# Side-chain swaps in a minibinder against Legionella np20

The target was np20, a Fur-family transcriptional regulator from Legionella, and the sequence used may cover only one domain.

Target sequence: MYPERFNQYCNGLVNRLTSLRKSILYILWSANRPLKAYEILELLLETKINAQPPTVYRVLDYFVFAGLVHKVESIQCYTLCQQPEQHLPSELLMVCNHCHQVQEVYDNQLRQLFKQITENSHFNLGQAAIELKGLCQLCEEKGCMTCQPD

Starting 91-residue minibinder: GPFTLEDAERMLRQLPPMTAELTEAYARRLREGARQSPRALLLAMMDIIEEREEAAEESGSPEAPRQAAELDAADEEVMRHQRELVAAERQ

The two are predicted to dock like this:
């Protein structure tokens, strides 16, 4: 059923992939963009997989906890982690305002600076990634009139 | 408090019935996770619960709805431990 490249991706994971977990992961893997939870639910229904919304959210929360998926809070979407071996709490995500593509940033010095600043202010930094909103190179090169408005 | 191997073993005993062979296989996975970290142990328990949810659904047993409800309770307990572990990792 699934493409060979996706099966190879799954075989590289240490996580247990039940049928539902694998179906949701495939949706995220195939989309090549972040998806809202309702979009994931709609895509499952299109493939005749009838999952209840609380069950889908539980799977997504598991993937976020396991480091396979980012929850992108600014756009209320989920996206596959591009470098799961580099996944760390409070890492940076650059989110395009126009196309919503997400780029991961892995910089230990920057992460330590955020930790230091928040600790000095007696603030407990959350697990959610730090999101920087901007414009990706592709959208900048195409100009604003050719980009999808949002 | 931290999620311990004893917590996980108790939860394993409270899951819907399974063979002694399968129970021991799961217990070995929990012990390995515990040797690695509390996070690895919790992930292993989450995986086991998911495997049992799939097995219950696939069985077609008249007991499947009751087993699903029992597994939902286990999911809720694991989610609570996840939140506690995240909070503890900040300290």
């Amino acid at each position: 059923m699934y493409p060979e490249r996706f099966n190879q991706y799954c075989n590289g994971l240490v996580n247990r992939l039940t049928s539902l977990r694998k179906s949701i992961l495939y949706i995220l893997w195939s989309a090549n963009r972040p998806l809202k939870a309702y979009e994931i639910l709609e895509l499952l229904l299109e493939t005749k997989i009838n999952a209840q919304p609380p069950t889908v959210y539980r799977v997504l929360d598991y993937f976020v906890f396991a480091g396979l998926v980012h929850k992108v809070e600014s756009i209320q979407c989920y996206t596959l982690c591009q470098q799961p071996e580099q996944h760390l709490p409070s890492e940076l995500l650059m989110v395009c305002n126009h196309c919503h593509q997400v780029q991961e940033v892995y910089d230990n010095q920057l992460r330590q600076l955020f930790k230091q600043i928040t600790e000095n202010s007696h603030f407990n930094l959350g697990q959610a990634a730090i999101e920087l909103k901007g414009l990706c190179q592709l959208c900048e090169e195409k100009g604003c009139m050719t980009c999808q408005p949002d | 408090g931290p999620f311990t191997l004893e917590d996980a073993e108790r939860m394993l005993r409270q899951l819907p019935p399974m063979t002694a062979e399968l129970t021991e296989a799961y217990a070995r996975r929990l012990r390995e996770g515990a040797r690695q970290s509390p996070r690895a142990l919790l992930l292993a328990m989450m995986d086991i619960i998911e495997e049992r949810e799939e097995a219950a659904e696939e069985s077609g047993s008249p007991e499947a709805p009751r087993q699903a409800a029992e597994l939902d309770a286990a999911d809720e307990e694991v989610m609570r431990h996840q939140r506690e572990l995240v909070a503890a990792e900040r300290q």

The site on the target combined a hydrophobic patch (Y62, F65, A66) with an arginine-rich polar area (R16, T18, S19, R21, R58, D61) and a loop running from L125 to A129. The binder met it with helices 3 and 4.

Nothing was measured: the structures were predicted, and every binding outcome was inferred from them. Each trial was built on and compared with the baseline, the best design up to that point. Residues below belong to the binder unless labelled as the target's.

## Trial 1: M46S+E50Q

Scored the M46S+E50Q variant; predicted verdict: beneficial. In helix 3, M46 had rested against target Y62 and F65. The smaller serine kept the tyrosine contact and hydrogen-bonded to target R21. Q50 stayed against that arginine but lost the glutamate's hydrogen bond to target T18, while E76 gained a salt bridge to target R58. A small polar residue may suit the edge of the aromatic patch, though this trial did not separate the swaps. Both were carried forward.

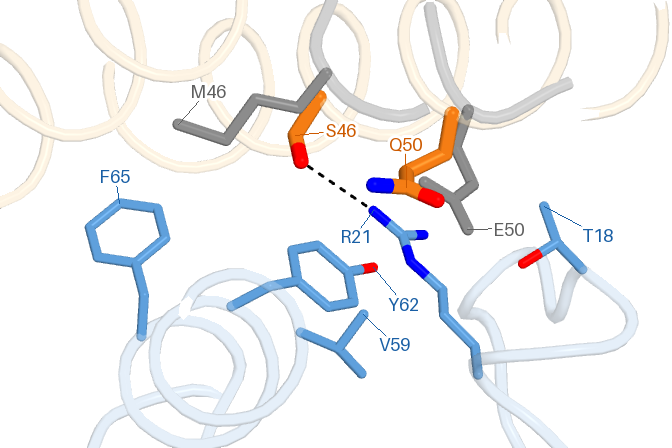
M46S+E50Q near target T18, R21, Y62 and F65, with old side chains in gray, new ones in orange and target residues in blue. Throughout, dashed lines are the polar contacts of just the one model drawn; a bond that most other predictions lack is treated as absent in the text.

## Trial 2: E89S+R90Y

In our computational screen, E89S+R90Y was predicted to weaken binding. At the end of helix 4, R90 had hydrogen-bonded to the backbone of target G126, Q127 and A128, whereas tyrosine only leaned on target L125. Position 89 traded a glancing contact with target R111 for contact with target N124. Losing arginine's hold on the loop was a plausible cost, since tyrosine has fewer hydrogen-bond donors. The baseline stood.

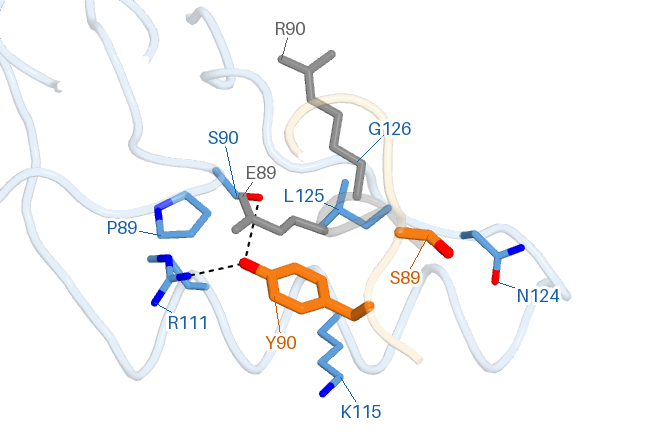
E89S+R90Y near target R111, N124, L125 and G126, with the old binder laid onto the new pose.

## Trial 3: D72L

Computed for D72L: tighter binding to the target. D72 in helix 4 had formed a salt bridge with target R58, and leucine kept the contact without the charge. That arginine paired with E53 and lost contacts with D75 and E76. Target R16 gained a salt bridge from E51 and a backbone hydrogen bond from D47. Leucine may have suited the nonpolar stem of target R58, or the benefit may have come from the rearranged polar contacts. D72L joined the baseline.

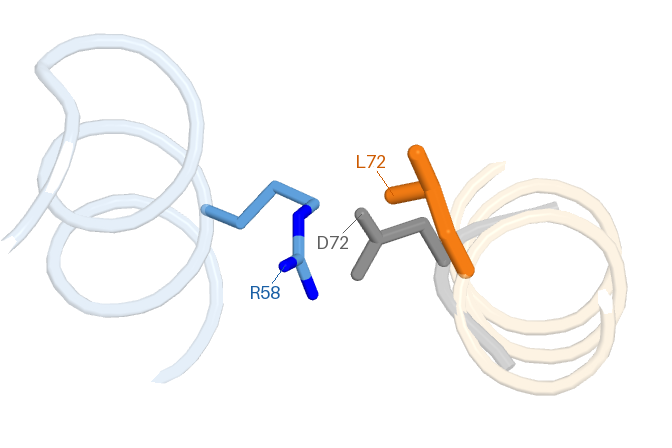
D72L beside target R58.

## Trial 4: Q50E

Relative to the baseline, Q50E seemed to disfavor complex formation in the prediction. Restoring glutamate recovered the hydrogen bond to target T18 and kept the contact with target R21, so the contacts did not explain the decline. The reversal did isolate a preference for glutamine in this background, and Q50 stayed.

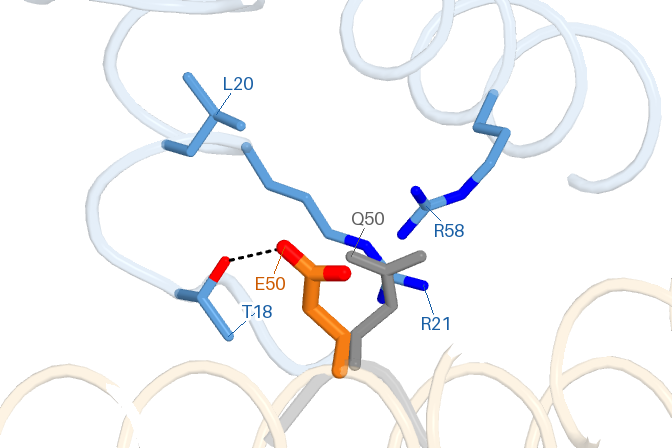
Q50E among target T18, L20, R21 and R58.

## Trial 5: Q50E+E57D

The Q50E+E57D variant's predicted affinity probably sank below the baseline's. E50 again hydrogen-bonded to target T18, while position 57, farther along helix 3, had no lasting target contact as either acid. Given the previous trial, Q50E was the likelier cause. Neither swap was kept.

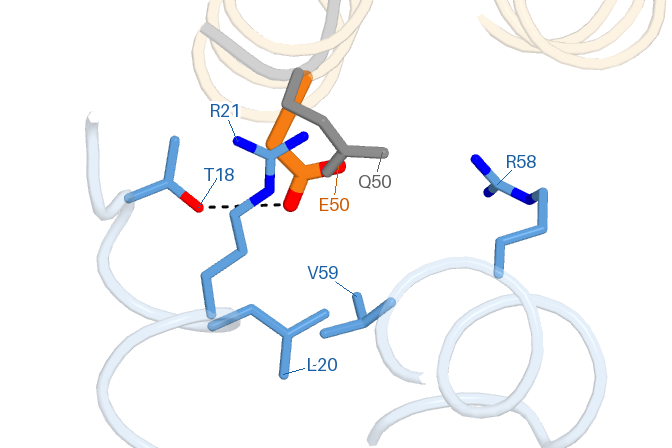
Q50E with target T18, L20, R21, R58 and V59.

## Trial 6: M79R

Scored the M79R variant; predicted verdict: inconsequential. M79 in helix 4 had lain against target R58 and D61, and arginine kept the former contact while forming a salt bridge with the latter. E54 gained a hydrogen bond to the backbone of target L20, but D47 let go of target R16. The gains and losses may have roughly cancelled. The baseline was unchanged.

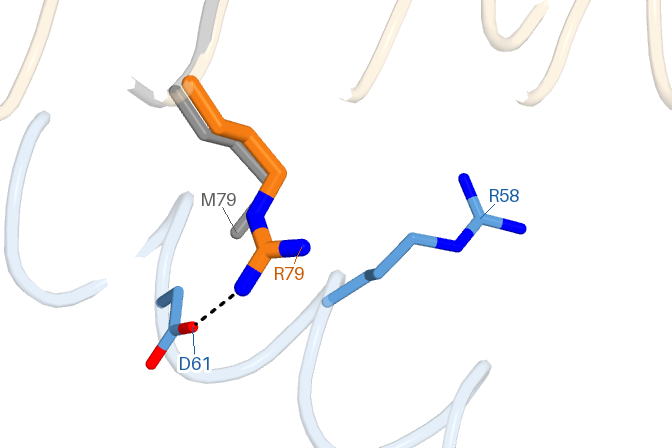
M79R beside target R58 and D61.

## Trial 7: R29D+E51Y

In our computational screen, R29D+E51Y was predicted to weaken binding greatly. R29 in helix 2 had sat close to the like-charged target R16, and aspartate turned that encounter into a salt bridge. In helix 3, however, E51 gave up its own bridge to that arginine, leaving tyrosine resting on target R16 and T18. D47 also lost its hydrogen bond to the target R16 backbone. The new charge pair apparently could not make up for these changes, and both swaps were dropped.

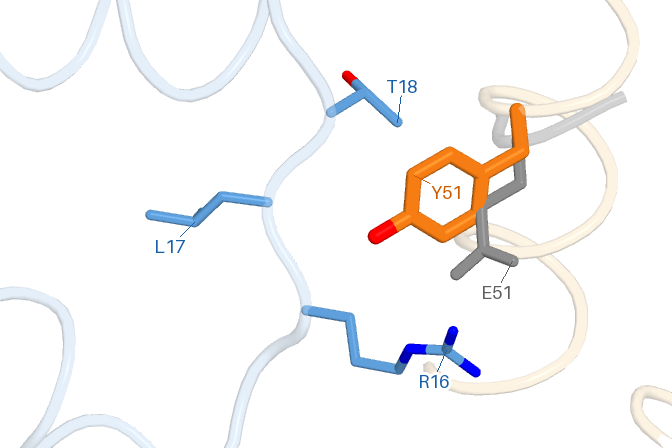
E51Y near target R16, L17 and T18.

## Trial 8: E53L+M79R

Computed for E53L+M79R: tighter binding to the target. E53 in helix 3 had formed a salt bridge with target R58, which leucine only grazed, and Q50 now hydrogen-bonded to that arginine. R79 again paired with target D61. E54 gained hydrogen bonds to target T18 and the target L20 backbone, while D47 lost contact with target R16.

Since M79R alone had made little difference, the gain pointed to E53L, by itself or together with R79. Removing the acid may have freed target R58 to meet Q50. Both swaps entered the baseline.

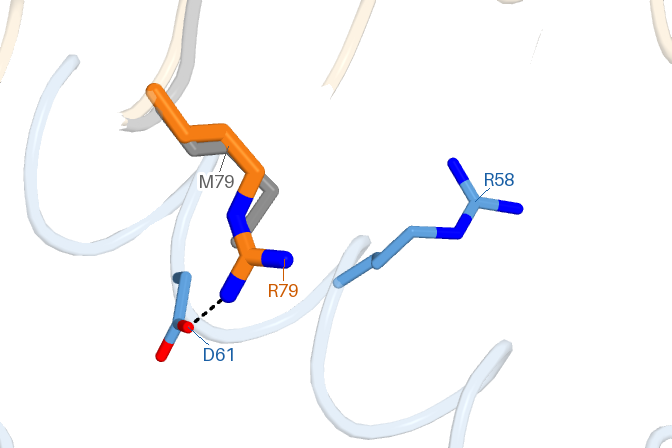
M79R with target R58 and D61.

## Trial 9: R29A+L43F

Relative to the baseline, R29A+L43F seemed to strongly disfavor modelled complex formation. L43 in helix 3 had spanned target Y62, F65 and A66, but phenylalanine missed target F65. A29 barely reached target R16. D47 shifted toward that arginine and lost its hydrogen bond to target Y62, and Q50 lost its bond to target R58. The bulkier ring may have fitted the patch poorly, although R29A could have contributed. Neither swap was retained.

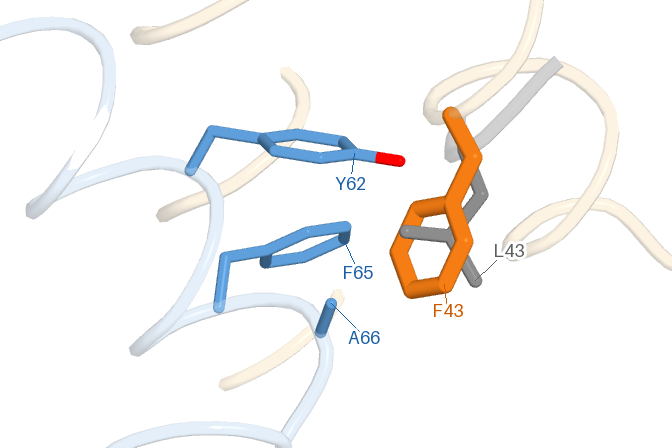
L43F at target Y62, F65 and A66.

## Trial 10: L43K+Q82D

The L43K+Q82D variant's computed affinity probably fell far below the baseline's. Of leucine's partners, lysine kept only target F65, and both R39 and L42 lost their hold on that residue. Position 82 in helix 4 touched the same ring before and after. Both swaps put charge against a hydrophobic surface, where shedding water was probably costly. The baseline stood.

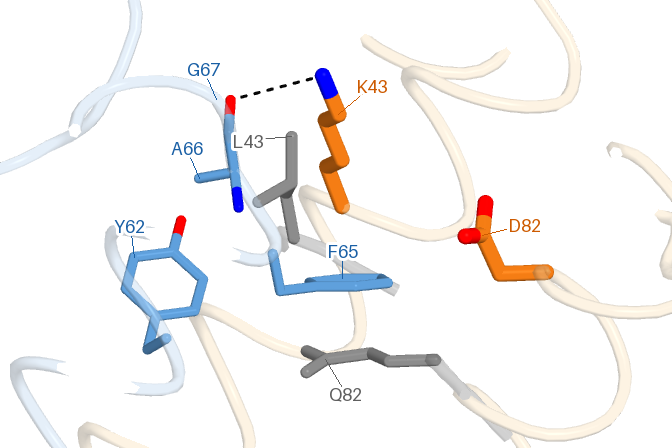
L43K+Q82D around target Y62, F65, A66 and G67.

## Trial 11: E54V

Scored the E54V variant; predicted verdict: strongly detrimental. E54 in helix 3 had hydrogen-bonded to target T18 and the backbone of target S19 and L20. Valine merely brushed the threonine, and the bonds from S46 to target R21 and from Q50 to target R58 also disappeared. The carboxylate probably capped exposed backbone amides at the start of a target helix, which a short nonpolar side chain cannot do. E54 stayed.

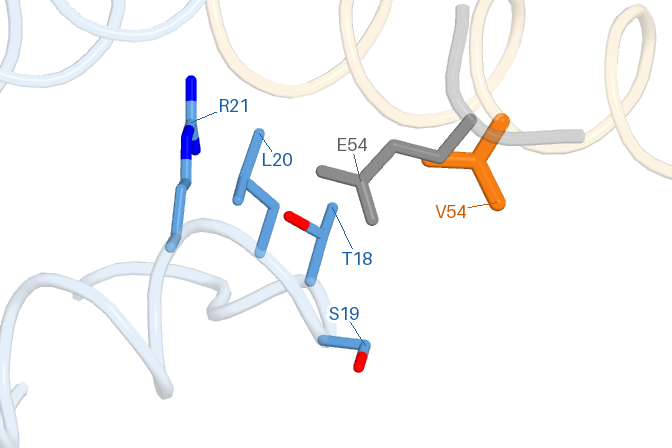
E54V near target T18, S19, L20 and R21.

## Trial 12: E51R+R83A

In our computational screen, E51R+R83A was predicted to weaken binding sharply. R51 touched target T18 and hydrogen-bonded to the backbone of target R16, but the salt bridge was gone, as was the bond from D47 to target Y62. Position 83 in helix 4 only skimmed target Q127 in either form. Charge reversal beside a target arginine was the more obvious suspect, though it was not tested alone. The pair was set aside.

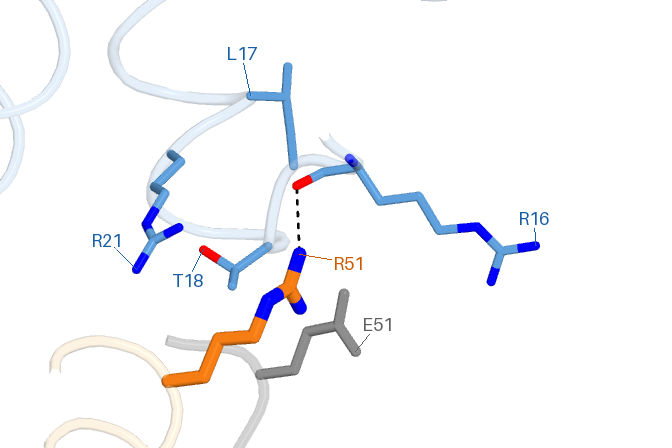
E51R among target R16, L17, T18 and R21.

## Trial 13: E51V+R83L

Computed for E51V+R83L: much weaker binding to the target. Valine lay against target T18 with no bridge to target R16, and S46 lost its hydrogen bonds to target R21. L83, like the arginine before it, scarcely reached target Q127. Every replacement of E51 had removed the same salt bridge, suggesting that the acid mattered, although each came with a second swap. The baseline was kept.

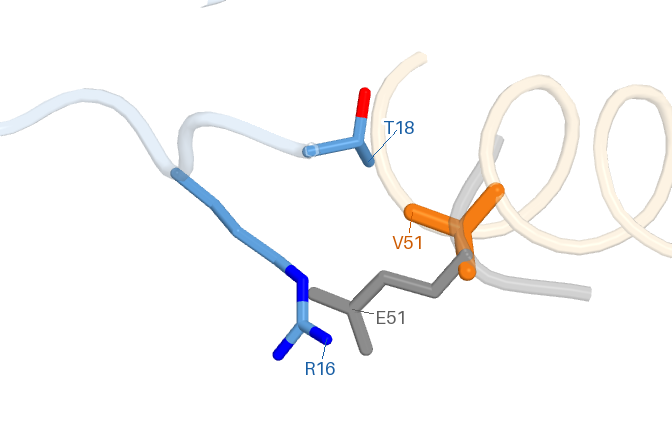
E51V beside target R16 and T18.

## Trial 14: L43M+R79Y

Relative to the baseline, L43M+R79Y seemed to markedly disfavor predicted complex formation. Methionine preserved leucine's contacts with target Y62, F65 and A66. Y79 replaced the salt bridge to target D61 with a hydrogen bond and left target R58, which paired with E76 and lost its bond to Q50. E54 also lost its hydrogen bond to target T18. The disturbed polar network may have been responsible, but a cost from the more flexible methionine could not be excluded. Neither swap was kept.

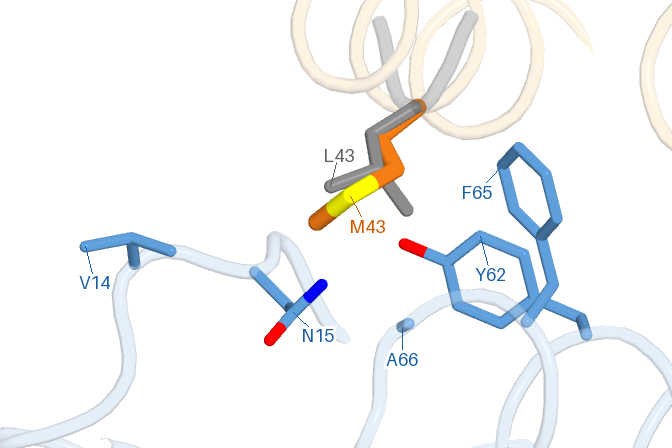
L43M near target V14, N15, Y62, F65 and A66.

## Trial 15: Q50E

The Q50E variant's predicted affinity probably stayed level with the baseline's. Glutamate kept the contacts with target T18 and R21 and turned the hydrogen bond to target R58 into a salt bridge. Meanwhile, S46 lost a hydrogen bond to target R21, and E54 lost those to target T18 and L20. The bridge, absent in trials 4 and 5, may explain why the acid was tolerated here. Q50 remained.

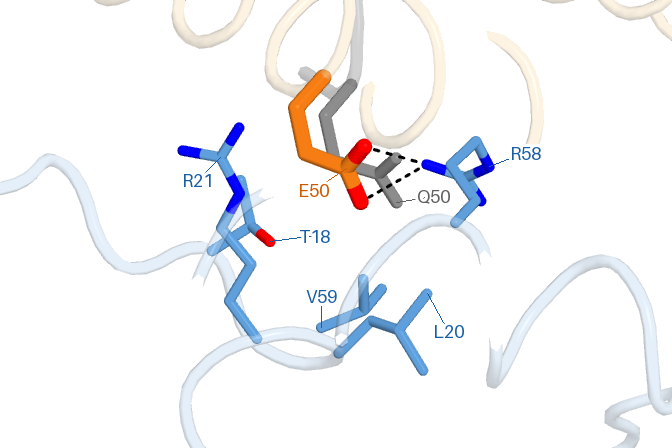
Q50E alongside target T18, L20, R21, R58 and V59.

## The final design

The best design overall came from trial 8 and carried M46S+E50Q+E53L+D72L+M79R. It ranked far above the start in predicted binding, and its interface was modelled with confidence.

Final sequence: GPFTLEDAERMLRQLPPMTAELTEAYARRLREGARQSPRALLLAMSDIIQERLEAAEESGSPEAPRQAAELLAADEEVRRHQRELVAAERQ

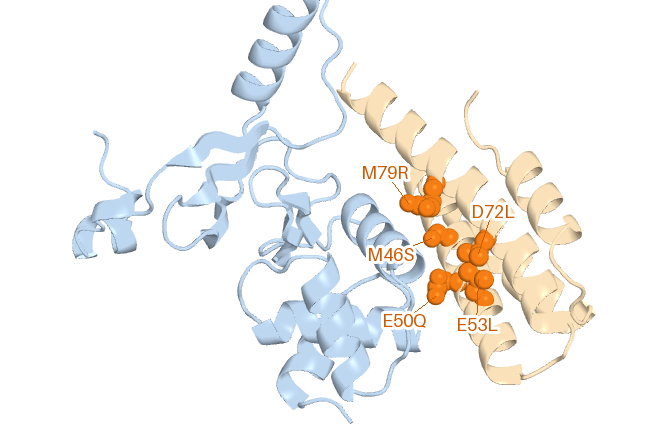
The whole final complex, with the target in pale blue, the binder in pale orange and side chains that differ from the start as orange spheres.

## What this target wants from a binder

The predictions favored nonpolar cover for target Y62, F65 and A66, with L43 spanning the patch and L42, L85 and V86 gathered around target F65. At the polar area they favored E54 to accept hydrogen bonds from target T18 to L20, the preference best supported by a single swap. The best design also placed acids at 47 and 51, facing target R21 and R16 respectively, a small polar residue at 46, and arginine at 90 to hold the target's loop backbone.

Around target R58, more negative charge was not automatically better. The favored arrangement kept the D75 salt bridge, with leucines at 53 and 72, glutamine at 50, and R79 reaching target D61. Glutamate at 50 was at best neutral.

The predictions argued against trading E54 for a nonpolar residue such as valine. On the less certain evidence of paired swaps, they also argued against removing the acid at 51, replacing L43, putting charge on the hydrophobic patch, or exchanging R79 or R90 for tyrosine.